Engineer: The target is a DUF7079 family protein from Aeromonas, possibly a single domain of it, and the binder is an antibody Fv.

Target sequence: MADQVTTKDLYEALSDIFIDNEVDYAHIASIARHFPLVHVEWVLFEWVAPICCTNGCSPVPPVWSGFQSELLWHDIQALLAKQKNAGLVMRFLFHLRGRCLRRVYADEWRTLSALLALE

Starting design: VH: QVQLVESGGGLIQPGGSLRLSCAASGFTISDRYMSWVRQAPGKGLEWVSVIYNNGLTVYADSVKGRFTISRDNSKNTLYLQMNSLRAEDTAVYYCARTRKNSTSFPYWGQGTLVTVSS VL: QSALTQPPSASGSPGQSVTISCTGTSSGDIPLDNVSWYQQHPGKAPKLMIYEVSKRSSGVPDRFSGSKSGNTASLTVSGLQAEDEADYYCSSYDPFDERTVFGGGTKLTVL

This is the structural model for those sequences.
């Protein structure tokens, strides 16, 4: 009853990392702390980042937009389905992309994960 | 000091129901992820279910639809309601608590035996 | 059958080193970046030895070490002692199903 934090809330919160403005990591952490750290890390780099960092990191929807949140949800569900149905070659390519994104956004992850560790 | 004490195990006939309890002390149960892990006699560990601190519950496919994990924060107690029990559910059932924000389990109870036999 | 594969047994003489492997399946790709290792003596609850691949749990001697390479995590027990004879389980997190997975276990015998 009291305000369950949902997977959709996690996606929206993590998408804030990809805005052009100053990122509110405290807000992101307030949502992400309800999930295991390994889950947050996976969702960030394997689901949210690939969607929100398109065309060489094209702009992503602002997190405050409800319509953008619904688009993010739908795009992630489509990606998840592709990953579940992927053959060995595509799984390798997904993992390679994930490794690249982890290097590109390492500082952002370090900032967020440090806040999550303090709780 | 952290303690987890399971209870409620016993002998039950196939198709029966049983509720396991895990009394927690030394921490607030809603602040950690709590799981049930079982081990059939002579077999390996099998994860059964988790309840995350946001209330999300997840079940192994072998128990989905038959088992329900829950907690009572006022009693600091974790539960596993087991319905439609089968012989293959016979196992020692462990209550386990994670490290903060983690999926590793540094704290385990001593287990309670559930035997499903006619 | 588990998505994490361990050899069913391993053995070594006192003072030797033994390595136990934990391999993810290619089709179910369980990330091994947060592998944990558990020791279980007969009749006892499991004890967490290693978490996050290589970090030792409190009170675990440094002769227990963890590593990973590619799709395989490894637990190495150096300087084998009689009390190391136990069952060892690896574990990791499956983000697609939001659940913990255990390997099938390895019985370590100290000769």
């Amino acid at each position: 009853m009291a305000d369950q934090v949902t997977t959709k809330d996690l996606y929206e919160a993590l998408s804030d990392i990809f805005i052009d403005n100053e990122v509110d990591y405290a807000h992101i952490a307030s949502i992400a702390r309800h999930f295991p750290l390994v889950h947050v890390e996976w969702v960030l780099f394997e689901w949210v980042a690939p969607i929100c960092c398109t065309n060489g990191c094209s702009p992503v929807p602002p997190v405050w937009s409800g319509f953008q949140s619904e688009l993010l949800w739908h795009d992630i569900q489509a990606l998840l389905a592709k990953q579940k149905n992927a053959g060995l070659v595509m799984r390798f390519l997904f993992h390679l992309r994930g490794r690249c994104l982890r290097r590109v956004y390492a500082d952002e992850w370090r900032t967020l994960s440090a806040l999550l560790a303090l709780e | 000091q952290v303690q987890l004490v399971e209870s409620g195990g016993g002998l039950i006939q196939p198709g029966g129901s049983l509720r396991l309890s895990c009394a927690a002390s030394g921490f607030t149960i809603s602040d950690r992820y709590m799981s049930w892990v079982r081990q059939a006699p002579g077999k390996g560990l099998e994860w059964v279910s988790v309840i995350y601190n946001n209330g999300l519950t997840v079940y192994a496919d072998s128990v989905k639809g038959r088992f329900t994990i829950s907690r009572d924060n006022s009693k600091n107690t974790l539960y596993l309601q087991m319905n439609s029990l089968r012989a293959e559910d016979t196992a020692v059932y462990y209550c386990a608590r994670t490290r903060k924000n983690s999926t590793s389990f540094p704290y385990w109870g001593q287990g309670t035996l559930v035997t499903v036999s006619s | 059958q588990s998505a994490l594969t361990q050899p069913p047994s391993a053995s070594g003489s006192p003072g030797q080193s033994v390595t136990i492997s934990c391999t993810g399946t290619s089709s179910g790709d369980i990330p091994l970046d947060n592998v944990s290792w558990y020791q279980q003596h007969p009749g006892k609850a499991p004890k967490l030895m290693i978490y996050e691949v290589s970090k030792r749990s409190s009170g675990v001697p440094d002769r227990f070490s963890g590593s990973k390479s590619g799709n395989t995590a490894s637990l190495t027990v150096s300087g084998l002692q009689a009390e190391d004879e136990a069952d060892y389980y690896c574990s990791s997190y499956d983000p697609f199903d939001e659940r913990t997975v255990f390997g099938g276990g390895t019985k370590l015998t100290v000769l």

Where does the antibody sit?

Analyst: On a largely helical surface, running from the loop at target Phe35 and Pro36 past Val38, His39 and Trp42 to Leu80 and Lys84. All structures and binding effects here come from computation, not measurement. H: and L: mark the heavy and light chains, each numbered sequentially, and unprefixed residues are the target's.

Engineer: The first variant combines L:N34M and L:F96N. L:Asn34, in CDR-L1, rests on Val38, while L:Phe96, in CDR-L3, lies against Trp42, Trp47, Leu80, Gln83 and Lys84. What happens?

Analyst: Predicted affinity falls sharply, and no reliable binding position emerges. Small, polar asparagine probably covers that greasy patch poorly, though the methionine could also be responsible.

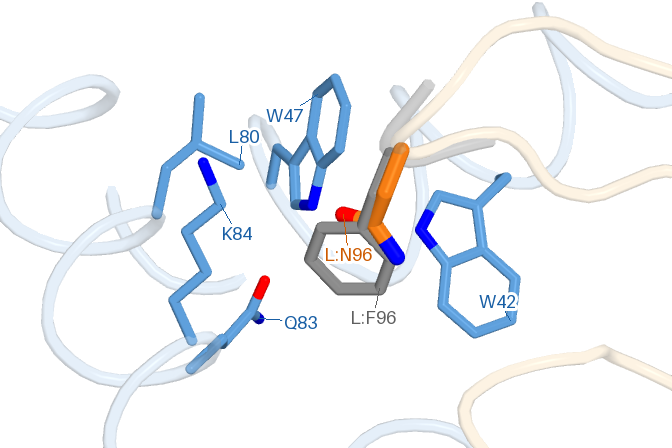
L:F96N beside Trp42, Trp47, Leu80, Gln83 and Lys84, with the old side chain gray, the new one orange and target residues blue. In every panel, a dashed line is a polar contact in that particular model; the text follows the consensus of the predictions, so the two can differ.

Engineer: What about L:Y93D? This CDR-L3 tyrosine presses against Val38 and His39 and hydrogen-bonds to the histidine.

Analyst: Predicted binding is greatly reduced, leaving the placement uncertain. Aspartate likely cannot match the ring's reach, and burying its charge would be costly.

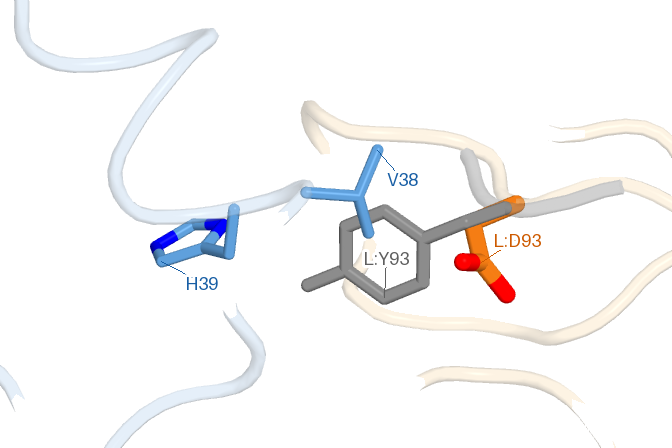
L:Y93D near Val38 and His39, with the variant overlaid on the earlier pose.

Engineer: And L:N34A, at the asparagine touching Val38?

Analyst: Predicted affinity rises, making this the current lead. Alanine keeps the Val38 contact, and a methyl group may suit valine better than an amide does. Other shifts don't explain the gain: H:Tyr33 leaves Phe35's side chain, L:Ser27 loses its backbone hydrogen bond to Arg91, and L:Asp33 sits near the similarly charged Glu41.

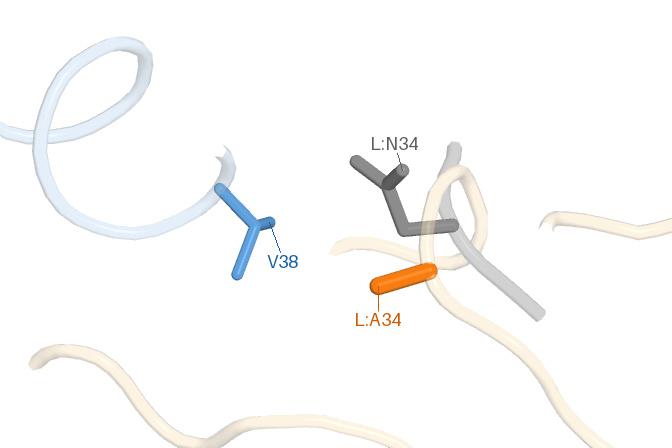
L:N34A next to Val38.

Engineer: On that lead, L:Y93F removes the hydroxyl from the ring lying on Val38 and His39. How does it fare?

Analyst: It is predicted to diminish binding severely, and the complex cannot be placed with confidence. A ring alone seems insufficient, which points to the hydroxyl and its likely bond with His39.

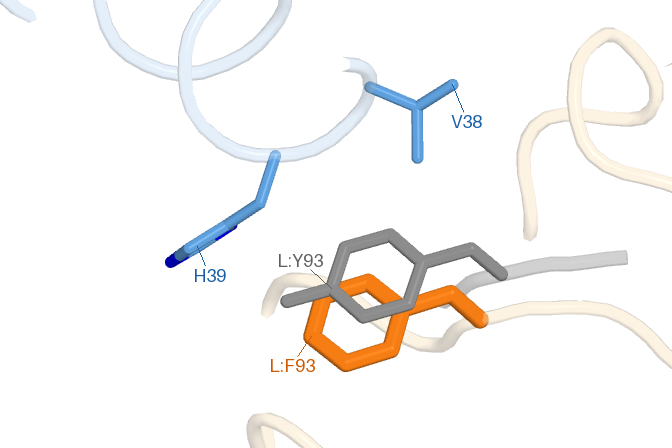
L:Y93F beside Val38 and His39.

Engineer: Suppose L:Y93D comes with L:P95Q, changing both that tyrosine and the CDR-L3 proline against Trp42.

Analyst: Predicted affinity falls steeply, with no dependable pose. L:Y93D does this much damage alone, so the proline's role remains unknown.

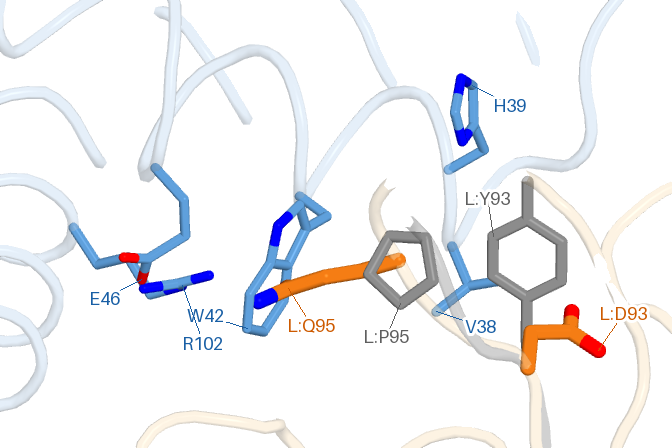
L:Y93D and L:P95Q overlaid on the earlier pose, with Val38, His39, Trp42, Glu46 and Arg102.

Engineer: What does L:G28Q do? That CDR-L1 glycine only grazes Trp42.

Analyst: Predicted binding is essentially unchanged, so the lead stays. Glutamine just brushes Lys84 and Arg91, suggesting a rim position with spare room.

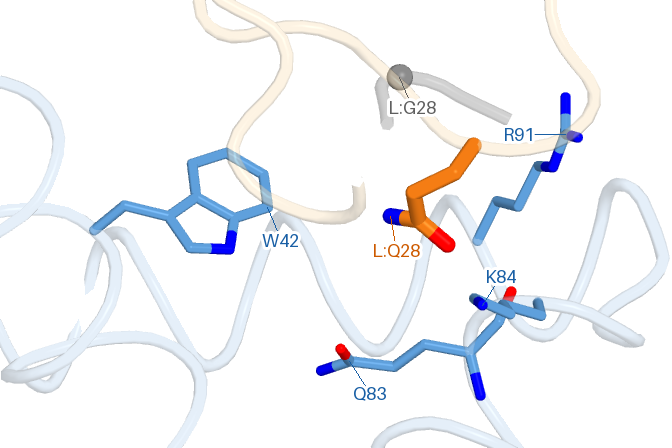
L:G28Q with Trp42, Gln83, Lys84 and Arg91, the old binder overlaid on the new pose.

Engineer: How about L:Y93S with L:E98T? The tyrosine meets Val38 and His39, and the CDR-L3 glutamate also leans on His39.

Analyst: Predicted binding is heavily reduced, and the docking is unreliable. Serine's hydroxyl probably falls short of where tyrosine holds its own, although threonine's share cannot be separated.

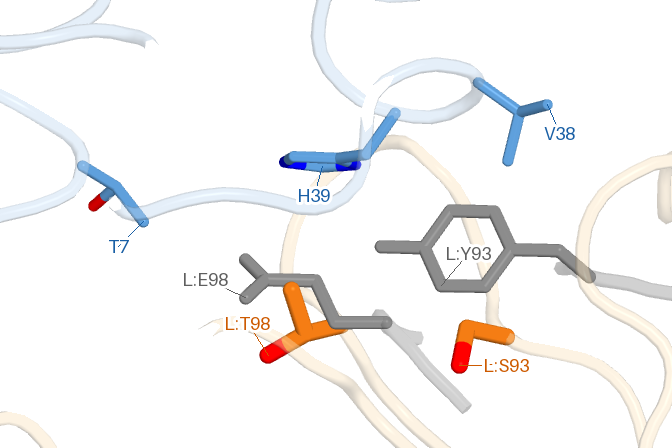
L:Y93S and L:E98T near Thr7, Val38 and His39.

Engineer: In CDR-H3, H:Asn101 forms a backbone-to-backbone hydrogen bond with Leu37. What follows from H:N101Y?

Analyst: Predicted affinity falls a long way, with no convincing arrangement of the complex. Tyrosine has the same backbone atoms, so perhaps its bulk keeps the loop from approaching closely enough.

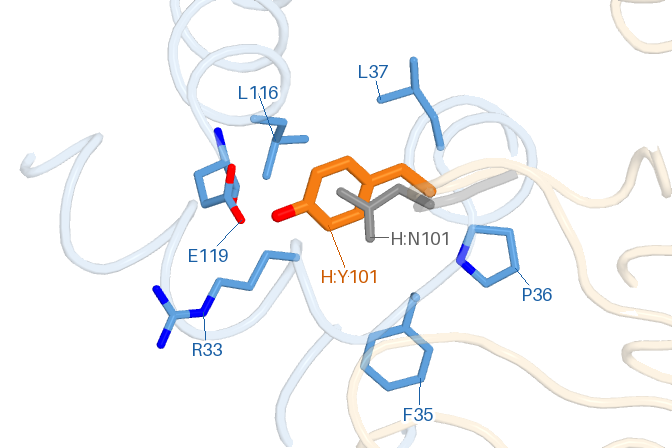
H:N101Y amid Arg33, Phe35, Pro36, Leu37, Leu116 and Glu119.

Engineer: H:Asn54, in CDR-H2, hydrogen-bonds to the Val5 backbone and touches His34. What of H:N54G?

Analyst: Predicted binding is about the same, and the mutation is not kept. Glycine only skims Gln4, Val5 and His34. However, H:Tyr33 now contacts His34 and Phe35, and H:Asn53 hydrogen-bonds to His34, so neighbours may compensate.

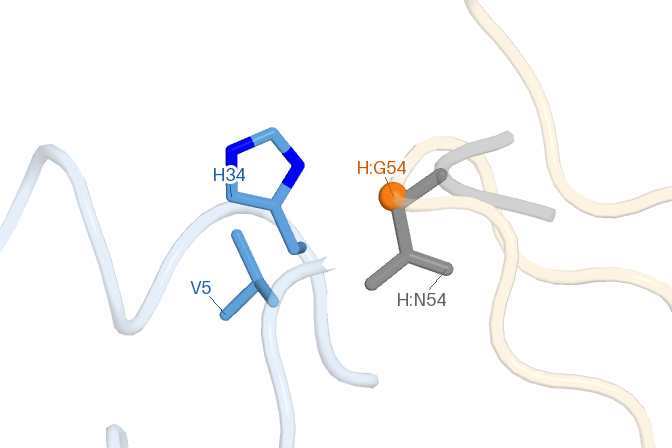
H:N54G beside Val5 and His34.

Engineer: Now H:N54K with H:L56F, replacing that asparagine at Val5 and His34 and a CDR-H2 leucine that lightly touches Gln4.

Analyst: The pair is predicted to diminish binding. Lysine keeps the His34 contact but lacks the Val5 bond, while the phenylalanine and H:Tyr33 both settle on Phe35. Since glycine tolerates losing that bond, the added charge or bulk is a likelier cause, from either mutation.

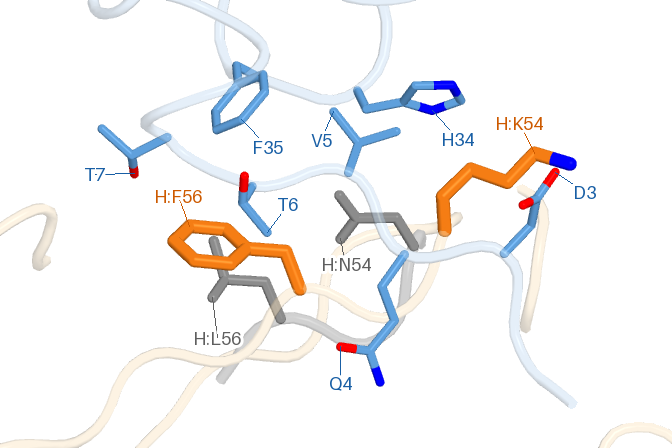
H:N54K and H:L56F with Asp3, Gln4, Val5, Thr6, Thr7, His34 and Phe35.

Engineer: And H:Y33Q with H:L56N? The CDR-H1 tyrosine hydrogen-bonds to the Phe35 backbone and rests on Pro36, and the leucine is the one grazing Gln4.

Analyst: Predicted binding is roughly unchanged, and the lead stands. Glutamine hardly reaches Pro36, and asparagine has no consistent contact. The tyrosine's interactions seem more dispensable than they look, unless the mutations offset each other.

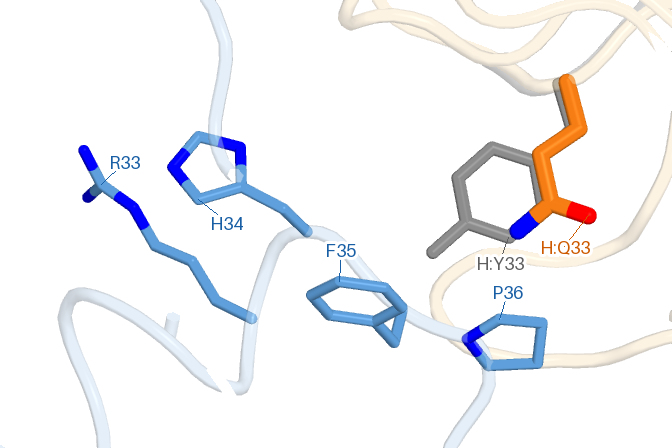
H:Y33Q near Arg33, His34, Phe35 and Pro36.

Engineer: What happens with L:E98Q, at the glutamate against His39?

Analyst: Predicted binding is improved, and this becomes the current lead, alongside L:N34A. Glutamine stays on His39 and adds a hydrogen bond to Thr7. A neutral amide of similar size can donate as well as accept, and is probably easier to bury than a carboxylate.

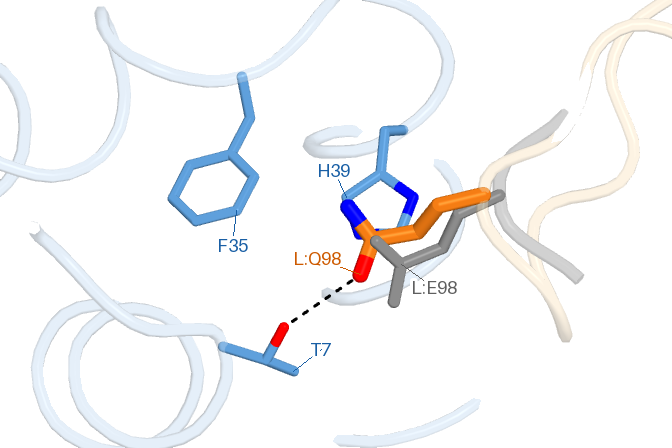
L:E98Q with Thr7, Phe35 and His39.

Engineer: Take L:D33L with L:F96Y. The CDR-L1 aspartate has no stable contact, and the phenylalanine spans Trp42, Trp47, Leu80, Gln83 and Lys84.

Analyst: Together they are predicted to boost binding, and both join the lead. Leucine nestles against Val38 and Trp42 and removes the negative charge seen near Glu41. Tyrosine gives up Trp42, keeps the other contacts and hydrogen-bonds to Gln83. L:Ser27 regains its Arg91 bond, while H:Gly55 loses a backbone bond to Gln4 and H:Lys100 stops resting on Glu119. Better hydrophobic coverage and the Gln83 bond are both plausible reasons.

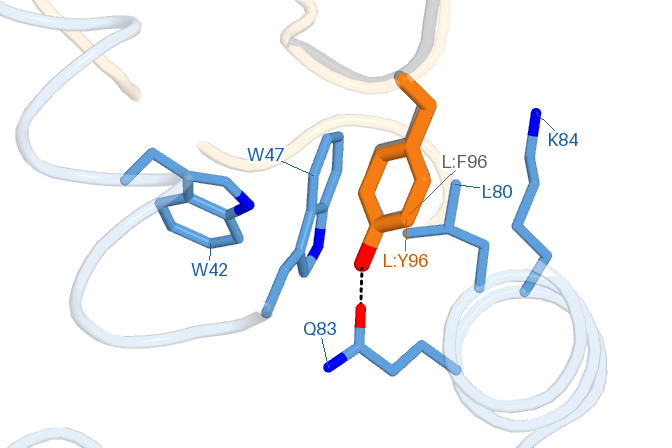
L:F96Y among Trp42, Trp47, Leu80, Gln83 and Lys84.

Engineer: What about H:N54Y with L:Y96F? These replace the asparagine bonded to Val5 and the tyrosine bonded to Gln83.

Analyst: Predicted affinity holds about level, so neither is adopted. H:Tyr54 lies against Val5, His34 and Phe35, and H:Tyr33 bonds to the His34 backbone. L:Phe96 recovers Trp42 but loses the Gln83 bond. Either ring may serve there, though a heavy-chain gain could mask a light-chain loss.

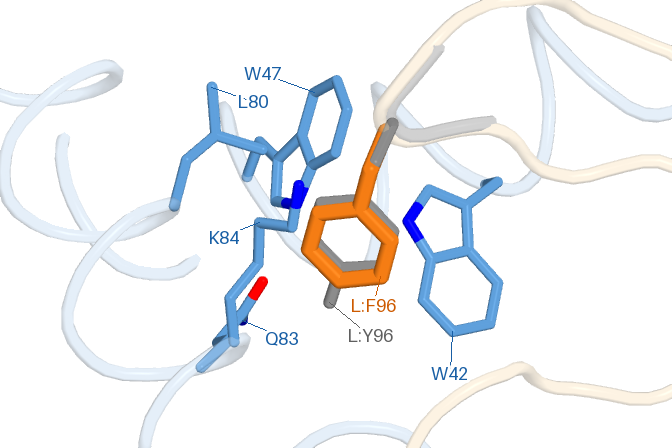
L:Y96F among Trp42, Trp47, Leu80, Gln83 and Lys84.

Engineer: Which design is best overall?

Analyst: The one carrying L:D33L, L:N34A, L:F96Y and L:E98Q. Its predicted binding is greatly improved over the start, and its modelled interface is confident.

Final design: VH: QVQLVESGGGLIQPGGSLRLSCAASGFTISDRYMSWVRQAPGKGLEWVSVIYNNGLTVYADSVKGRFTISRDNSKNTLYLQMNSLRAEDTAVYYCARTRKNSTSFPYWGQGTLVTVSS VL: QSALTQPPSASGSPGQSVTISCTGTSSGDIPLLAVSWYQQHPGKAPKLMIYEVSKRSSGVPDRFSGSKSGNTASLTVSGLQAEDEADYYCSSYDPYDQRTVFGGGTKLTVL

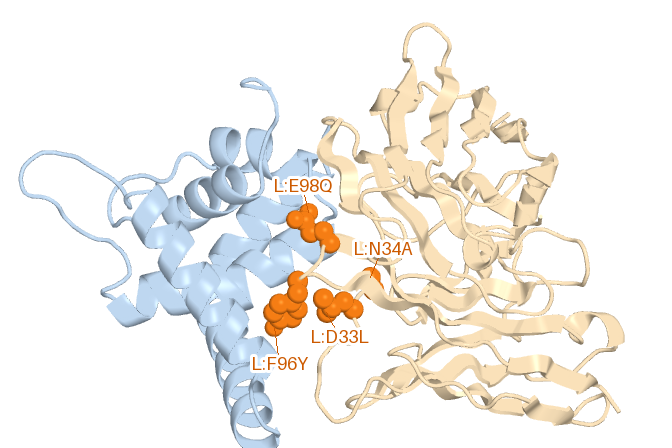
The final complex, with the target pale blue, the binder pale orange and side chains differing from the start as orange spheres.

Engineer: So what does this target want from a binder?

Analyst: The predictions favor tyrosine at L:93, with ring and hydroxyl presented to Val38 and His39, and an aromatic at L:96 over Trp47 and Leu80. They favor alanine at L:34 against Val38 and neutral glutamine at L:98 between Thr7 and His39. Leucine at L:33 also appears suitable, though it is only seen alongside other changes. On the heavy chain, they favor keeping H:Asn101, whose backbone pairs with Leu37, while H:54 looks more forgiving, as does L:28 on the light chain. They argue against replacing L:Tyr93, even with phenylalanine, against a bulky ring at H:101, and against pairing L:N34M with L:F96N or H:N54K with H:L56F.